# Mutating an antibody Fv against a DUF192 domain-containing protein

The target was a DUF192 domain-containing protein from a Planctomycetota bacterium.

Target sequence: MVCRNLTKGNVVASRLAMADTFETRRRGYLGRTSIEPGEGMLLTPCYAIHMVGMKFALDVVFLDREMRVVAAYADVPPGTLNRSSRKAHSTLELPAGTIAAKRIEVGDTLQVLTPEEAKAAPEAKAEAK

Starting Fv (heavy chain HC and light chain LC, each numbered sequentially): VH: QVQLQESGPGLVKPSETLSLTCTVSGYSLIPGMAWGWIRQPPGKGLEWIGSIYTTGRTYYNPSLKTRVTISVDTSKNQFSLKLSSVTAADTAVYYCARILPLKNQRTKKISPIFFIWGQGTMVTVSS VL: QSALTQPPSASGSPGQSVTISCTGTSSNIGGGYGVSWYQQHPGKAPKLMIYENSNRRSGVPDRFSGSKSGNTASLTVSGLQAEDEADYYCSSRTDGGSSVFGGGTKLTVL

Folding the sequences together gives this model.
């Protein structure tokens, strides 16, 4: 899957995994030693996460039912007991630094696309504008 | 590959409720995704019926709004159409579709495209 | 009645170009909403060809092109081939949030 920012037109994650079951949400990135640029995971439904047992930091983005960013936390360290948002319906986990690099802001609306859909509606160029 | 398939009765009596289901295969229904129903009377053009986001927000054609209900069942990977109080004018091929909202970066307007269509199912309203 | 106006028919000979118009209002096409174009062969579902006025869907031949000016969008099919004989629909969005289709154009390849 692909995560795109509808508001800004850029790709946030080109290799988005879906965590839409109890077991996949509970597991998340546990057991991994690293995460590559372009990876990401959408946990749904999910309004809270922890980093207990994690080996690396993550950027964490909380999304409402409309996929609007309601909170964004950069560089959440391993061992963090809780990050949450009462307004969230879904949680997006990304490589640390992705919020800054992709300019993810509260109020942005995100989309989830299949690879075929992403090809048909390519990323708006993220030129210096 | 993503596929959409319409299912439901091909014959509905006047004044009854037309009920169709679209089954999505190839991936799970995800928040932020949008889905639609479009119909085409025999020999005529396409008419948008309504759209729904996976989270339940709906948009309906004003001409049908009082008779239309669109719903989603994420546990079954399905979305549905109900059209009440049907007449012969509701005889048509009914299509379900994957809708992709696109933002024009110049105008900032968001417009849907009907990206993937089901094969269509004929529904005849007759006594 | 369709909110977007298309000619009911168009025709051309193999190898020629044909342009199909789609005229709306300031509340849809003229308001900056994107136009998409769909091809429908008899007995088949519509297929997306052009989106956001001029972008071709992956796999659509480059002899299909779209443009927009003011309230009017155009689909041009160059180098006509027999398989291009189909119905063509434009679509856009209104200020009220509705999706609308044109009435359709039957393209005949002579």
């Amino acid at each position: 899957m692909v995560c795109r920012n509808l508001t800004k037109g850029n790709v946030v994650a080109s290799r988005l995994a879906m965590a839409d079951t109890f077991e996949t949400r509970r597991r998340g990135y546990l057991g991994r030693t690293s995460i590559e640029p372009g990876e990401g995971m959408l946990l749904t439904p999910c309004y809270a996460i922890h980093m207990v047992g994690m080996k690396f930091a993550l950027d964490v983005v909380f999304l409402d039912r409309e996929m609007r960013v309601v909170a964004a936390y950069a560089d959440v360290p391993p061992g963090t007991l809780n990050r949450s948002s009462r307004k969230a319906h879904s949680t997006l986990e990304l490589p640390a630094g992705t919020i800054a690099a992709k300019r993810i802001e509260v109020g942005d609306t995100l989309q989830v696309l299949t690879p075929e859909e992403a090809k048909a509606a390519p990323e708006a160029k993220a030129e210096a504008k | 590959q993503v596929q959409l398939q319409e299912s439901g009765p091909g014959l509905v009596k006047p004044s009854e409720t037309l009920s169709l289901t679209c089954t999505v295969s190839g991936y799970s229904l995800i928040p932020g995704m949008a889905w639609g129903w479009i119909r085409q009377p025999p020999g005529k053009g396409l008419e948008w019926i309504g759209s729904i986001y996976t989270t339940g927000r709906t948009y309906y054609n004003p001409s049908l709004k009082t008779r239309v209900t669109i719903s989603v069942d994420t546990s079954k990977n399905q979305f549905s159409l109900k059209l009440s109080s049907v007449t012969a004018a509701d005889t048509a091929v009914y299509y379900c579709a994957r809708i992709l909202p696109l933002k024009n970066q110049r105008t900032k307007k968001i417009s849907p495209i009907f990206f993937i269509w089901g094969q269509g199912t004929m529904v005849t309203v007759s006594s | 009645q369709s909110a977007l106006t298309q000619p009911p028919s168009a025709s051309g000979s193999p190898g020629q170009s044909v342009t199909i118009s789609c005229t709306g209002t300031s509340s849809n096409i003229g308001g900056g909403y994107g136009v998409s174009w769909y091809q429908q062969h008899p007995g088949k579902a519509p297929k997306l060809m052009i989106y956001e006025n001029s972008n071709r869907r992956s796999g659509v031949p480059d002899r299909f092109s779209g443009s927009k000016s003011g309230n009017t969008a155009s689909l041009t099919v160059s180098g006509l081939q027999a398989e291009d004989e189909a119905d063509y629909y434009c679509s856009s969005r209104t200020d009220g949030g509705s999706s609308v289709f044109g009435g359709g154009t039957k393209l005949t390849v002579l």

Every structure and binding outcome here came from computation, and nothing was measured.

## Variant 1

HC P31->Y increased predicted affinity over the starting design and became the baseline for the next variant. In CDR-H1, the proline had rested against target T44, M67 and H89. With the pose shifted, the tyrosine lay against target M1, M18 and V112 and hydrogen-bonded to D20, although HC S28 lost its own bond to that aspartate. A large ring with a polar tip probably suited this hydrophobic patch with an acidic edge.

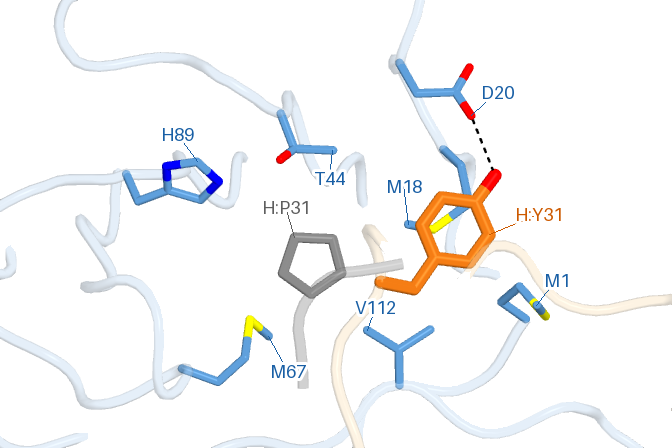
HC P31->Y near target M1, M18, D20 and V112, with the old side chain gray, the new one orange and target residues blue. Each close-up shows one of several predicted models, with close polar atoms joined by dashes; the text follows the consensus of the predictions, so the two can differ.

## Variant 2

HC Y31->K + HC F115->L + LC N53->G was a much poorer predicted binder than the baseline. The pose moved, and the lysine left the tyrosine's patch for target H89, close to the like charge of target R65. In CDR-H3, HC L115 kept target E117 but lost A120, while LC position 53 stayed peripheral. Lost packing and charge repulsion plausibly contributed, though no mutation was tested alone.

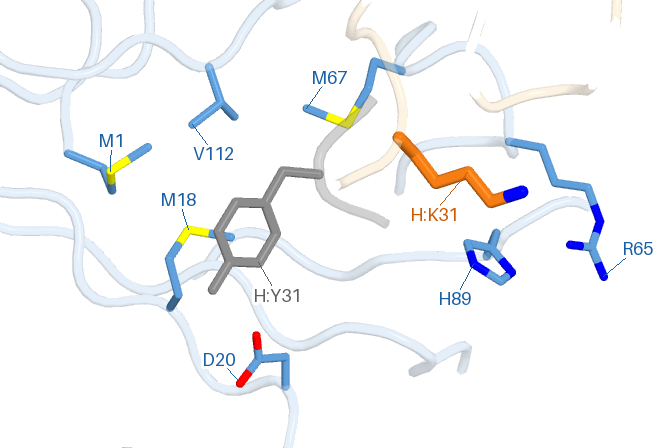
HC Y31->K with target M1, M18, D20, R65 and H89.

## Variant 3

HC Y31->A + HC R106->K + LC N55->I caused a large predicted loss. The complex could not be modelled reliably, so the new contacts were unknown. In the baseline, HC R106 had touched target E127 and LC N55 had only grazed K125. Losing the tyrosine ring was the likeliest cause, since a methyl group cannot cover the same surface.

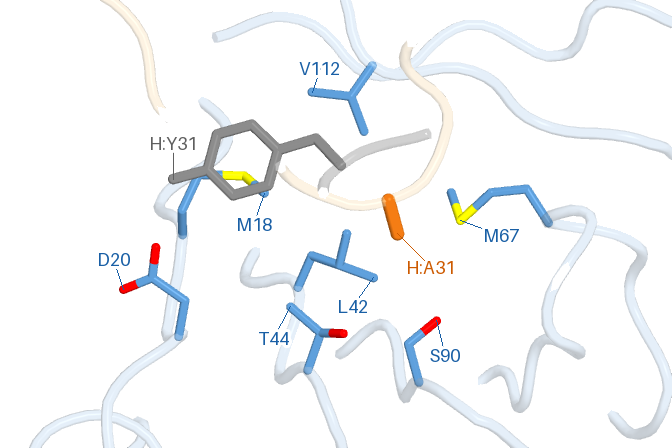
HC Y31->A with target M18, D20, M67 and V112.

## Variant 4

HC T55->Y + HC L100->I + HC L102->F produced a predicted gain, and all three mutations entered the baseline. Both CDR-H3 leucines had made only glancing contact. Now HC I100 sat against target L113 and E117, and HC F102 against R4, A121 and E123. In CDR-H2, HC Y55 kept target R65 and exchanged E66 for H89.

Fuller packing probably explained the gain, though the credit could not be divided. Charged residues such as arginine and glutamate have aliphatic stems that can support nonpolar side chains.

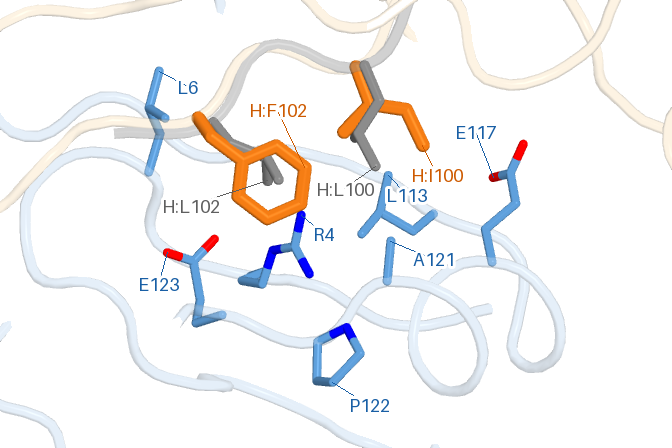
HC L102->F + HC L100->I among target R4, L113, E117, A121 and E123.

## Variant 5

HC F102->Y left predicted affinity essentially unchanged and was not kept. The ring still met target R4, and the tyrosine formed hydrogen bonds to R4 and the A121 backbone, but packing against A121 and E123 faded. New hydrogen bonds may only repay the cost of removing water from the polar groups involved.

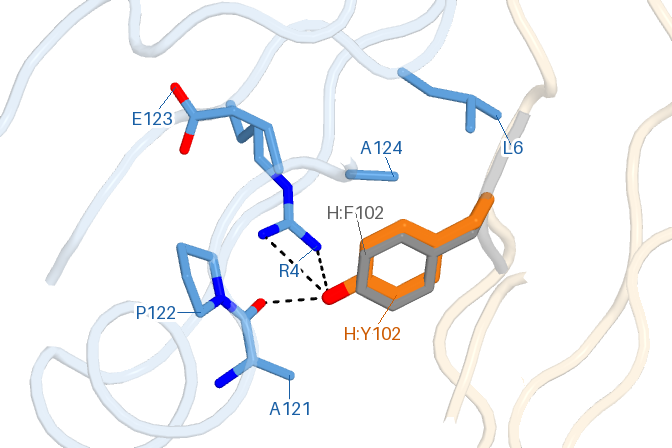
HC F102->Y beside target R4, A121 and E123.

## Variant 6

HC G26->Y + LC Y51->V + LC R57->V had a neutral predicted effect, so the baseline stayed. HC Y26 found no lasting partner. LC Y51, a framework residue, had contacted target A121 and bonded to the P122 backbone, while LC R57 in CDR-L2 had leaned on A120. Both valines merely skimmed this region. Either the original contacts mattered little, or new ones, such as LC N55 against target P122, compensated.

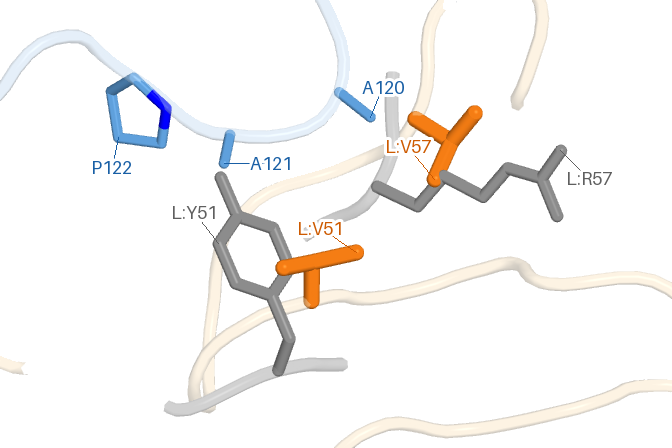
LC Y51->V + LC R57->V facing target A120, A121 and P122.

## Variant 7

For HC I30->D + HC Y31->H + LC R57->K, the predicted effect was negative. The histidine preserved the hydrogen bond to target D20 and contact with M18, but lost M1 and V112. HC D30 gave up the isoleucine's contact with target D20, possibly through repulsion between the acids. LC K57 still reached target A120. Within this combination, the D20 bond was not enough, suggesting that the tyrosine's broad packing mattered.

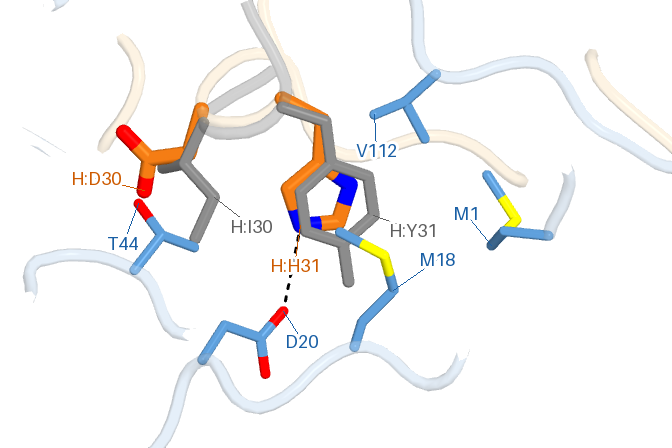
HC Y31->H + HC I30->D near target M1, M18, D20 and V112.

## Variant 8

HC I30->N + HC K103->N + HC R106->N was about as good a predicted binder as the baseline and was not adopted. HC N30 lost touch with target D20. In CDR-H3, HC N103 retained target L6 and bonded to the T7 backbone, while HC N106 brushed A126 and E127, where the arginine had held no stable contact. Neither positive charge appeared essential, nor did the isoleucine.

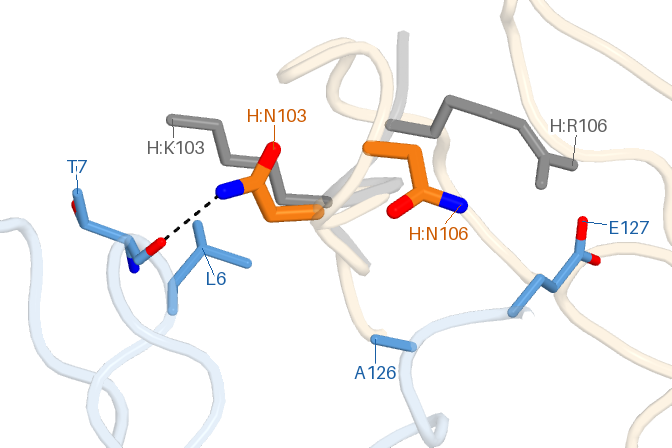
HC K103->N + HC R106->N with target L6, T7, A126 and E127.

## Variant 9

HC I116->Y + LC S58->T made no clear difference to predicted affinity, and the baseline was retained. The tyrosine met target E117 as the isoleucine had. In CDR-L2, the threonine kept the serine's packing and main-chain hydrogen bond with target A120, and added bonds to the K119 and A120 backbone. As in variant 5, extra hydrogen bonds brought no evident benefit.

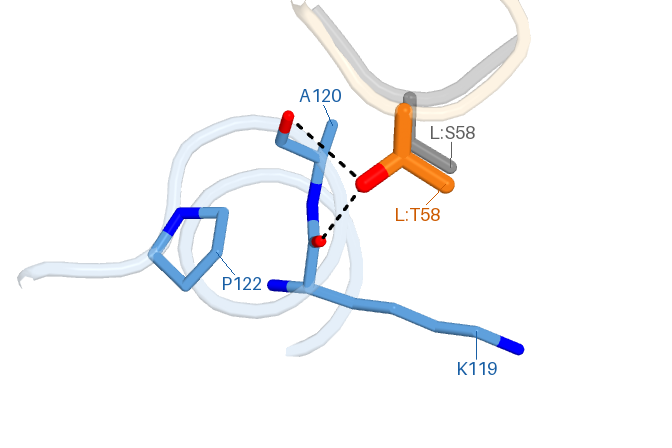
LC S58->T alongside target K119, A120 and P122.

## Variant 10

HC Y55->F + HC R98->Y + HC K103->M was expected to hurt binding severely. No dependable binding mode emerged, leaving only the old contacts to interpret. HC R98, in CDR-H3, had formed a salt bridge with target E117 and a hydrogen bond to the V112 backbone. Tyrosine cannot supply that charge, making this mutation the main suspect. The other two removed a hydroxyl near target R65 and H89 and a charge near L6 and T7.

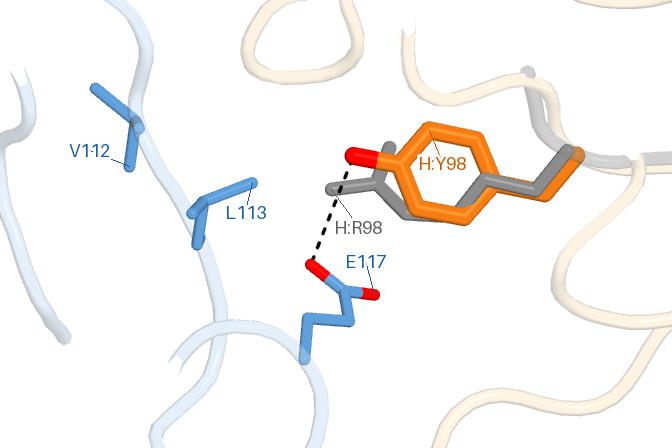
HC R98->Y with target V112, L113 and E117.

## Variant 11

Predicted affinity decreased sharply with HC Y27->F + HC I100->T + HC I110->L. In CDR-H1, the phenylalanine kept target M1 and V112 and reached T114, but lacked the tyrosine's bond to the V112 backbone. HC T100 traded packing against target L113 and E117 for a hydrogen bond to E117. HC L110 moved closer to target L6. Lost nonpolar contact at HC position 100 may have mattered most, and a new salt bridge from HC R57 to target E66 did not rescue the variant.

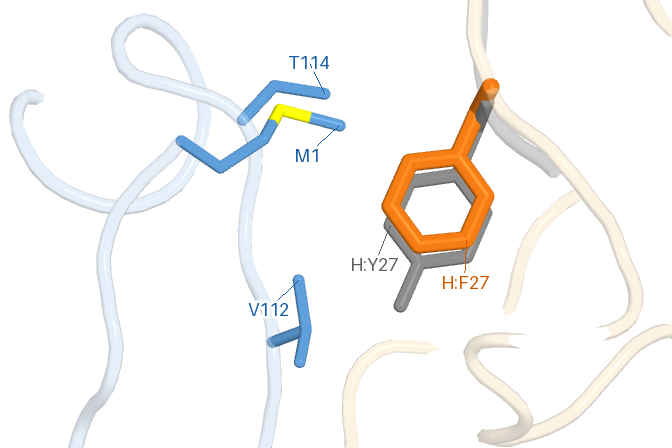
HC Y27->F near target M1, V112 and T114.

## Variant 12

HC R98->W + HC I116->L + LC R56->P led to a steep predicted loss, with the Fv's placement too uncertain to read contacts. HC I116 had touched target E117, and LC R56 had scarcely reached A120. As in variant 10, an uncharged ring replaced the arginine paired with target E117. That repetition pointed to HC R98, although proline might also have distorted CDR-L2.

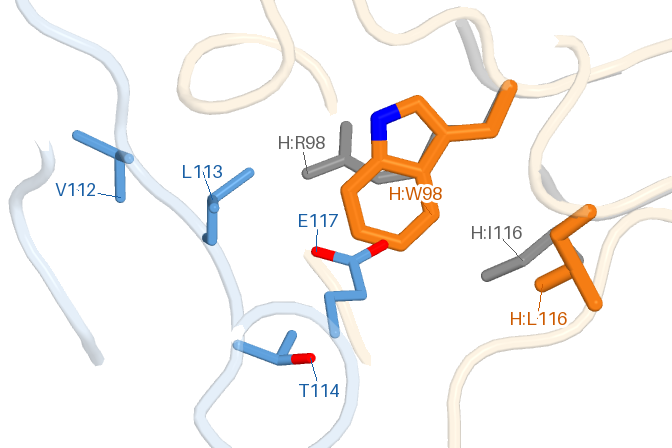
HC R98->W + HC I116->L, overlaid on the baseline's pose, with target V112, L113 and E117.

## Variant 13

HC Y27->V + HC F102->W + HC Q105->K had a strongly negative predicted effect. The valine hardly reached target M1 and lost both the packing and the backbone bond at V112. The tryptophan kept target R4 and A121 but not E123. In CDR-H3, the lysine exchanged the glutamine's bond to the target T7 backbone for contact with G9 and A124. Any of these losses could have contributed.

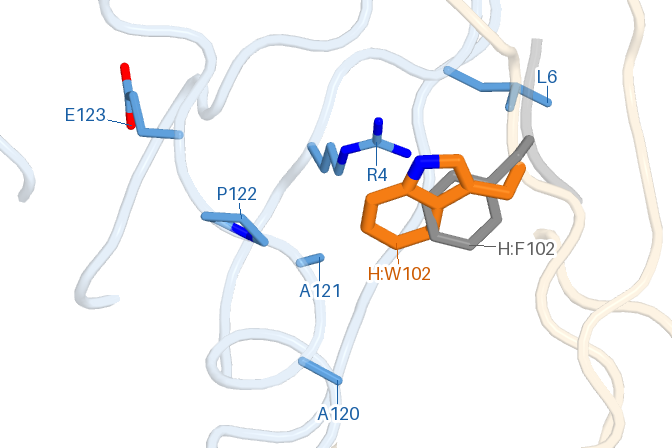
HC F102->W among target R4, A121 and E123.

## Variant 14

HC Q105->K + HC F115->Y was a poorer predicted binder. The tyrosine covered target E117, A120 and A121 just as phenylalanine had, whereas the lysine again lacked the T7 backbone bond and made only faint contacts. This suggested a role for the glutamine, though the added hydroxyl might also have been unwelcome near the target's alanines.

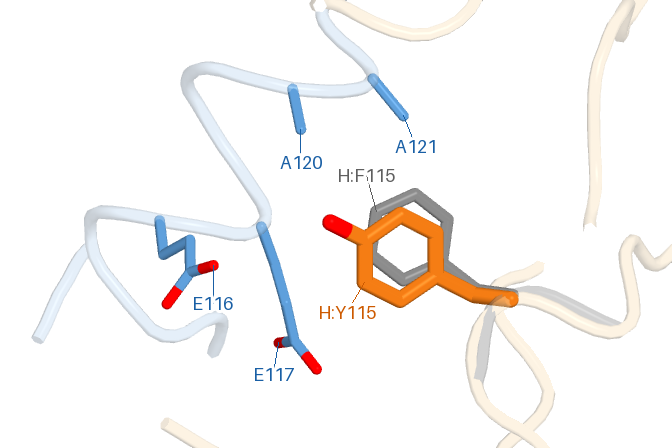
HC F115->Y against target E117, A120 and A121.

## Variant 15

HC I100->S + LC Y51->W brought a large decrease in predicted affinity. Like threonine before it, the serine bonded to target E117 and gave up the isoleucine's packing. The tryptophan stayed on target A121, its backbone hydrogen bond moving from P122 to A120. HC F102 also lost target R4, A121 and E123. A small polar residue at HC position 100 may have unsettled CDR-H3, or the bulkier ring may have crowded it.

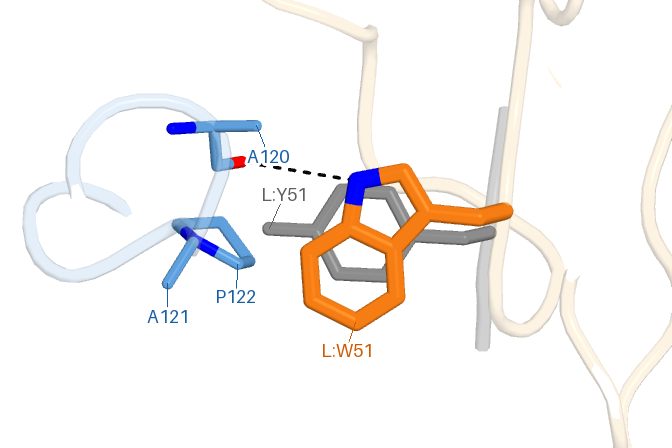
LC Y51->W beside target A120, A121 and P122.

## Variant 16

HC G32->L + HC Y53->H was a better predicted binder and became the baseline. Neither original residue had engaged the target consistently. The leucine, in CDR-H1, now nestled against target V112 and L113, and the histidine, in CDR-H2, met E66. Added hydrophobic contact was a plausible source of the gain, though the mutations were not separated. HC Y27 lost its bond to the target V112 backbone and HC Y31 its bond to D20, so neither bond seemed indispensable.

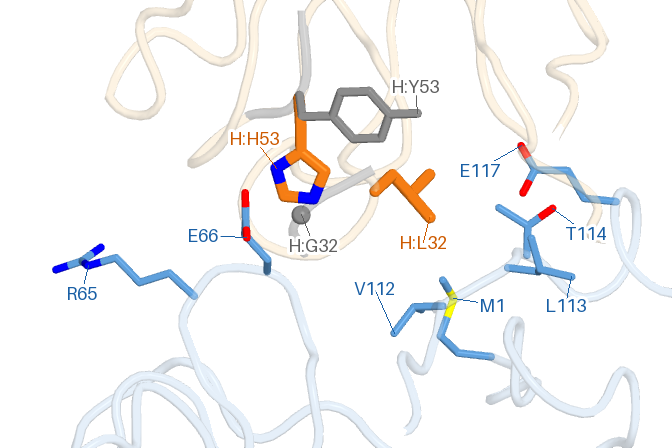
HC G32->L + HC Y53->H, with the previous binder overlaid on the new pose, near target E66, V112 and L113.

## The resulting design and the target's preferences

Variant 16 was the best design overall, a far better predicted binder than the start, with a confidently modelled interface. It carried HC P31->Y + HC G32->L + HC Y53->H + HC T55->Y + HC L100->I + HC L102->F, with the LC unchanged.

Its sequence: VH: QVQLQESGPGLVKPSETLSLTCTVSGYSLIYLMAWGWIRQPPGKGLEWIGSIHTYGRTYYNPSLKTRVTISVDTSKNQFSLKLSSVTAADTAVYYCARIIPFKNQRTKKISPIFFIWGQGTMVTVSS VL: QSALTQPPSASGSPGQSVTISCTGTSSNIGGGYGVSWYQQHPGKAPKLMIYENSNRRSGVPDRFSGSKSGNTASLTVSGLQAEDEADYYCSSRTDGGSSVFGGGTKLTVL

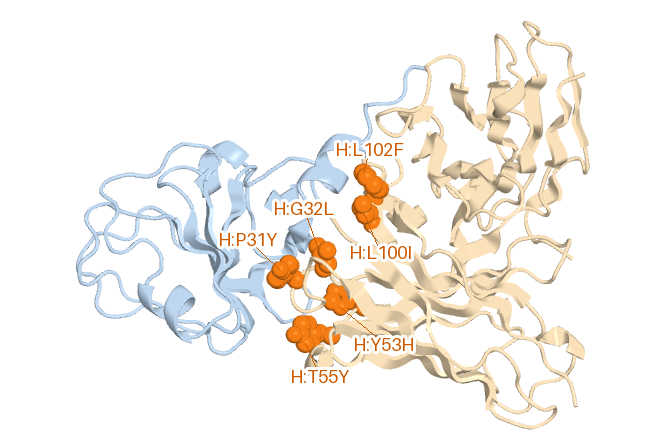
The whole final complex, with the target pale blue, the binder pale orange and side chains that differ from the start as orange spheres.

The predictions favored broad packing on the target's hydrophobic residues: tyrosine at HC 31 over M1, M18 and V112, leucine at HC 32 against V112 and L113, and isoleucine at HC 100 against L113 and E117. HC 102 accepted phenylalanine or tyrosine beside target R4. HC Y27 and HC F115 supplied further ring contacts, while HC H53 and HC Y55 covered target E66 and R65. Among polar contacts, the predictions most supported HC R98 pairing with target E117 and, more tentatively, HC Q105 bonding to the T7 backbone.

They disfavored variants with alanine, lysine or histidine at HC 31, aromatics at HC 98, small polar residues at HC 100, or lysine at HC 105, although each came alongside other mutations. HC 103, HC 106 and several LC contact positions appeared more tolerant. Overall, the models favored adding nonpolar contact while keeping the salt bridge to target E117, and gave no reward for trading that contact for hydrogen bonds.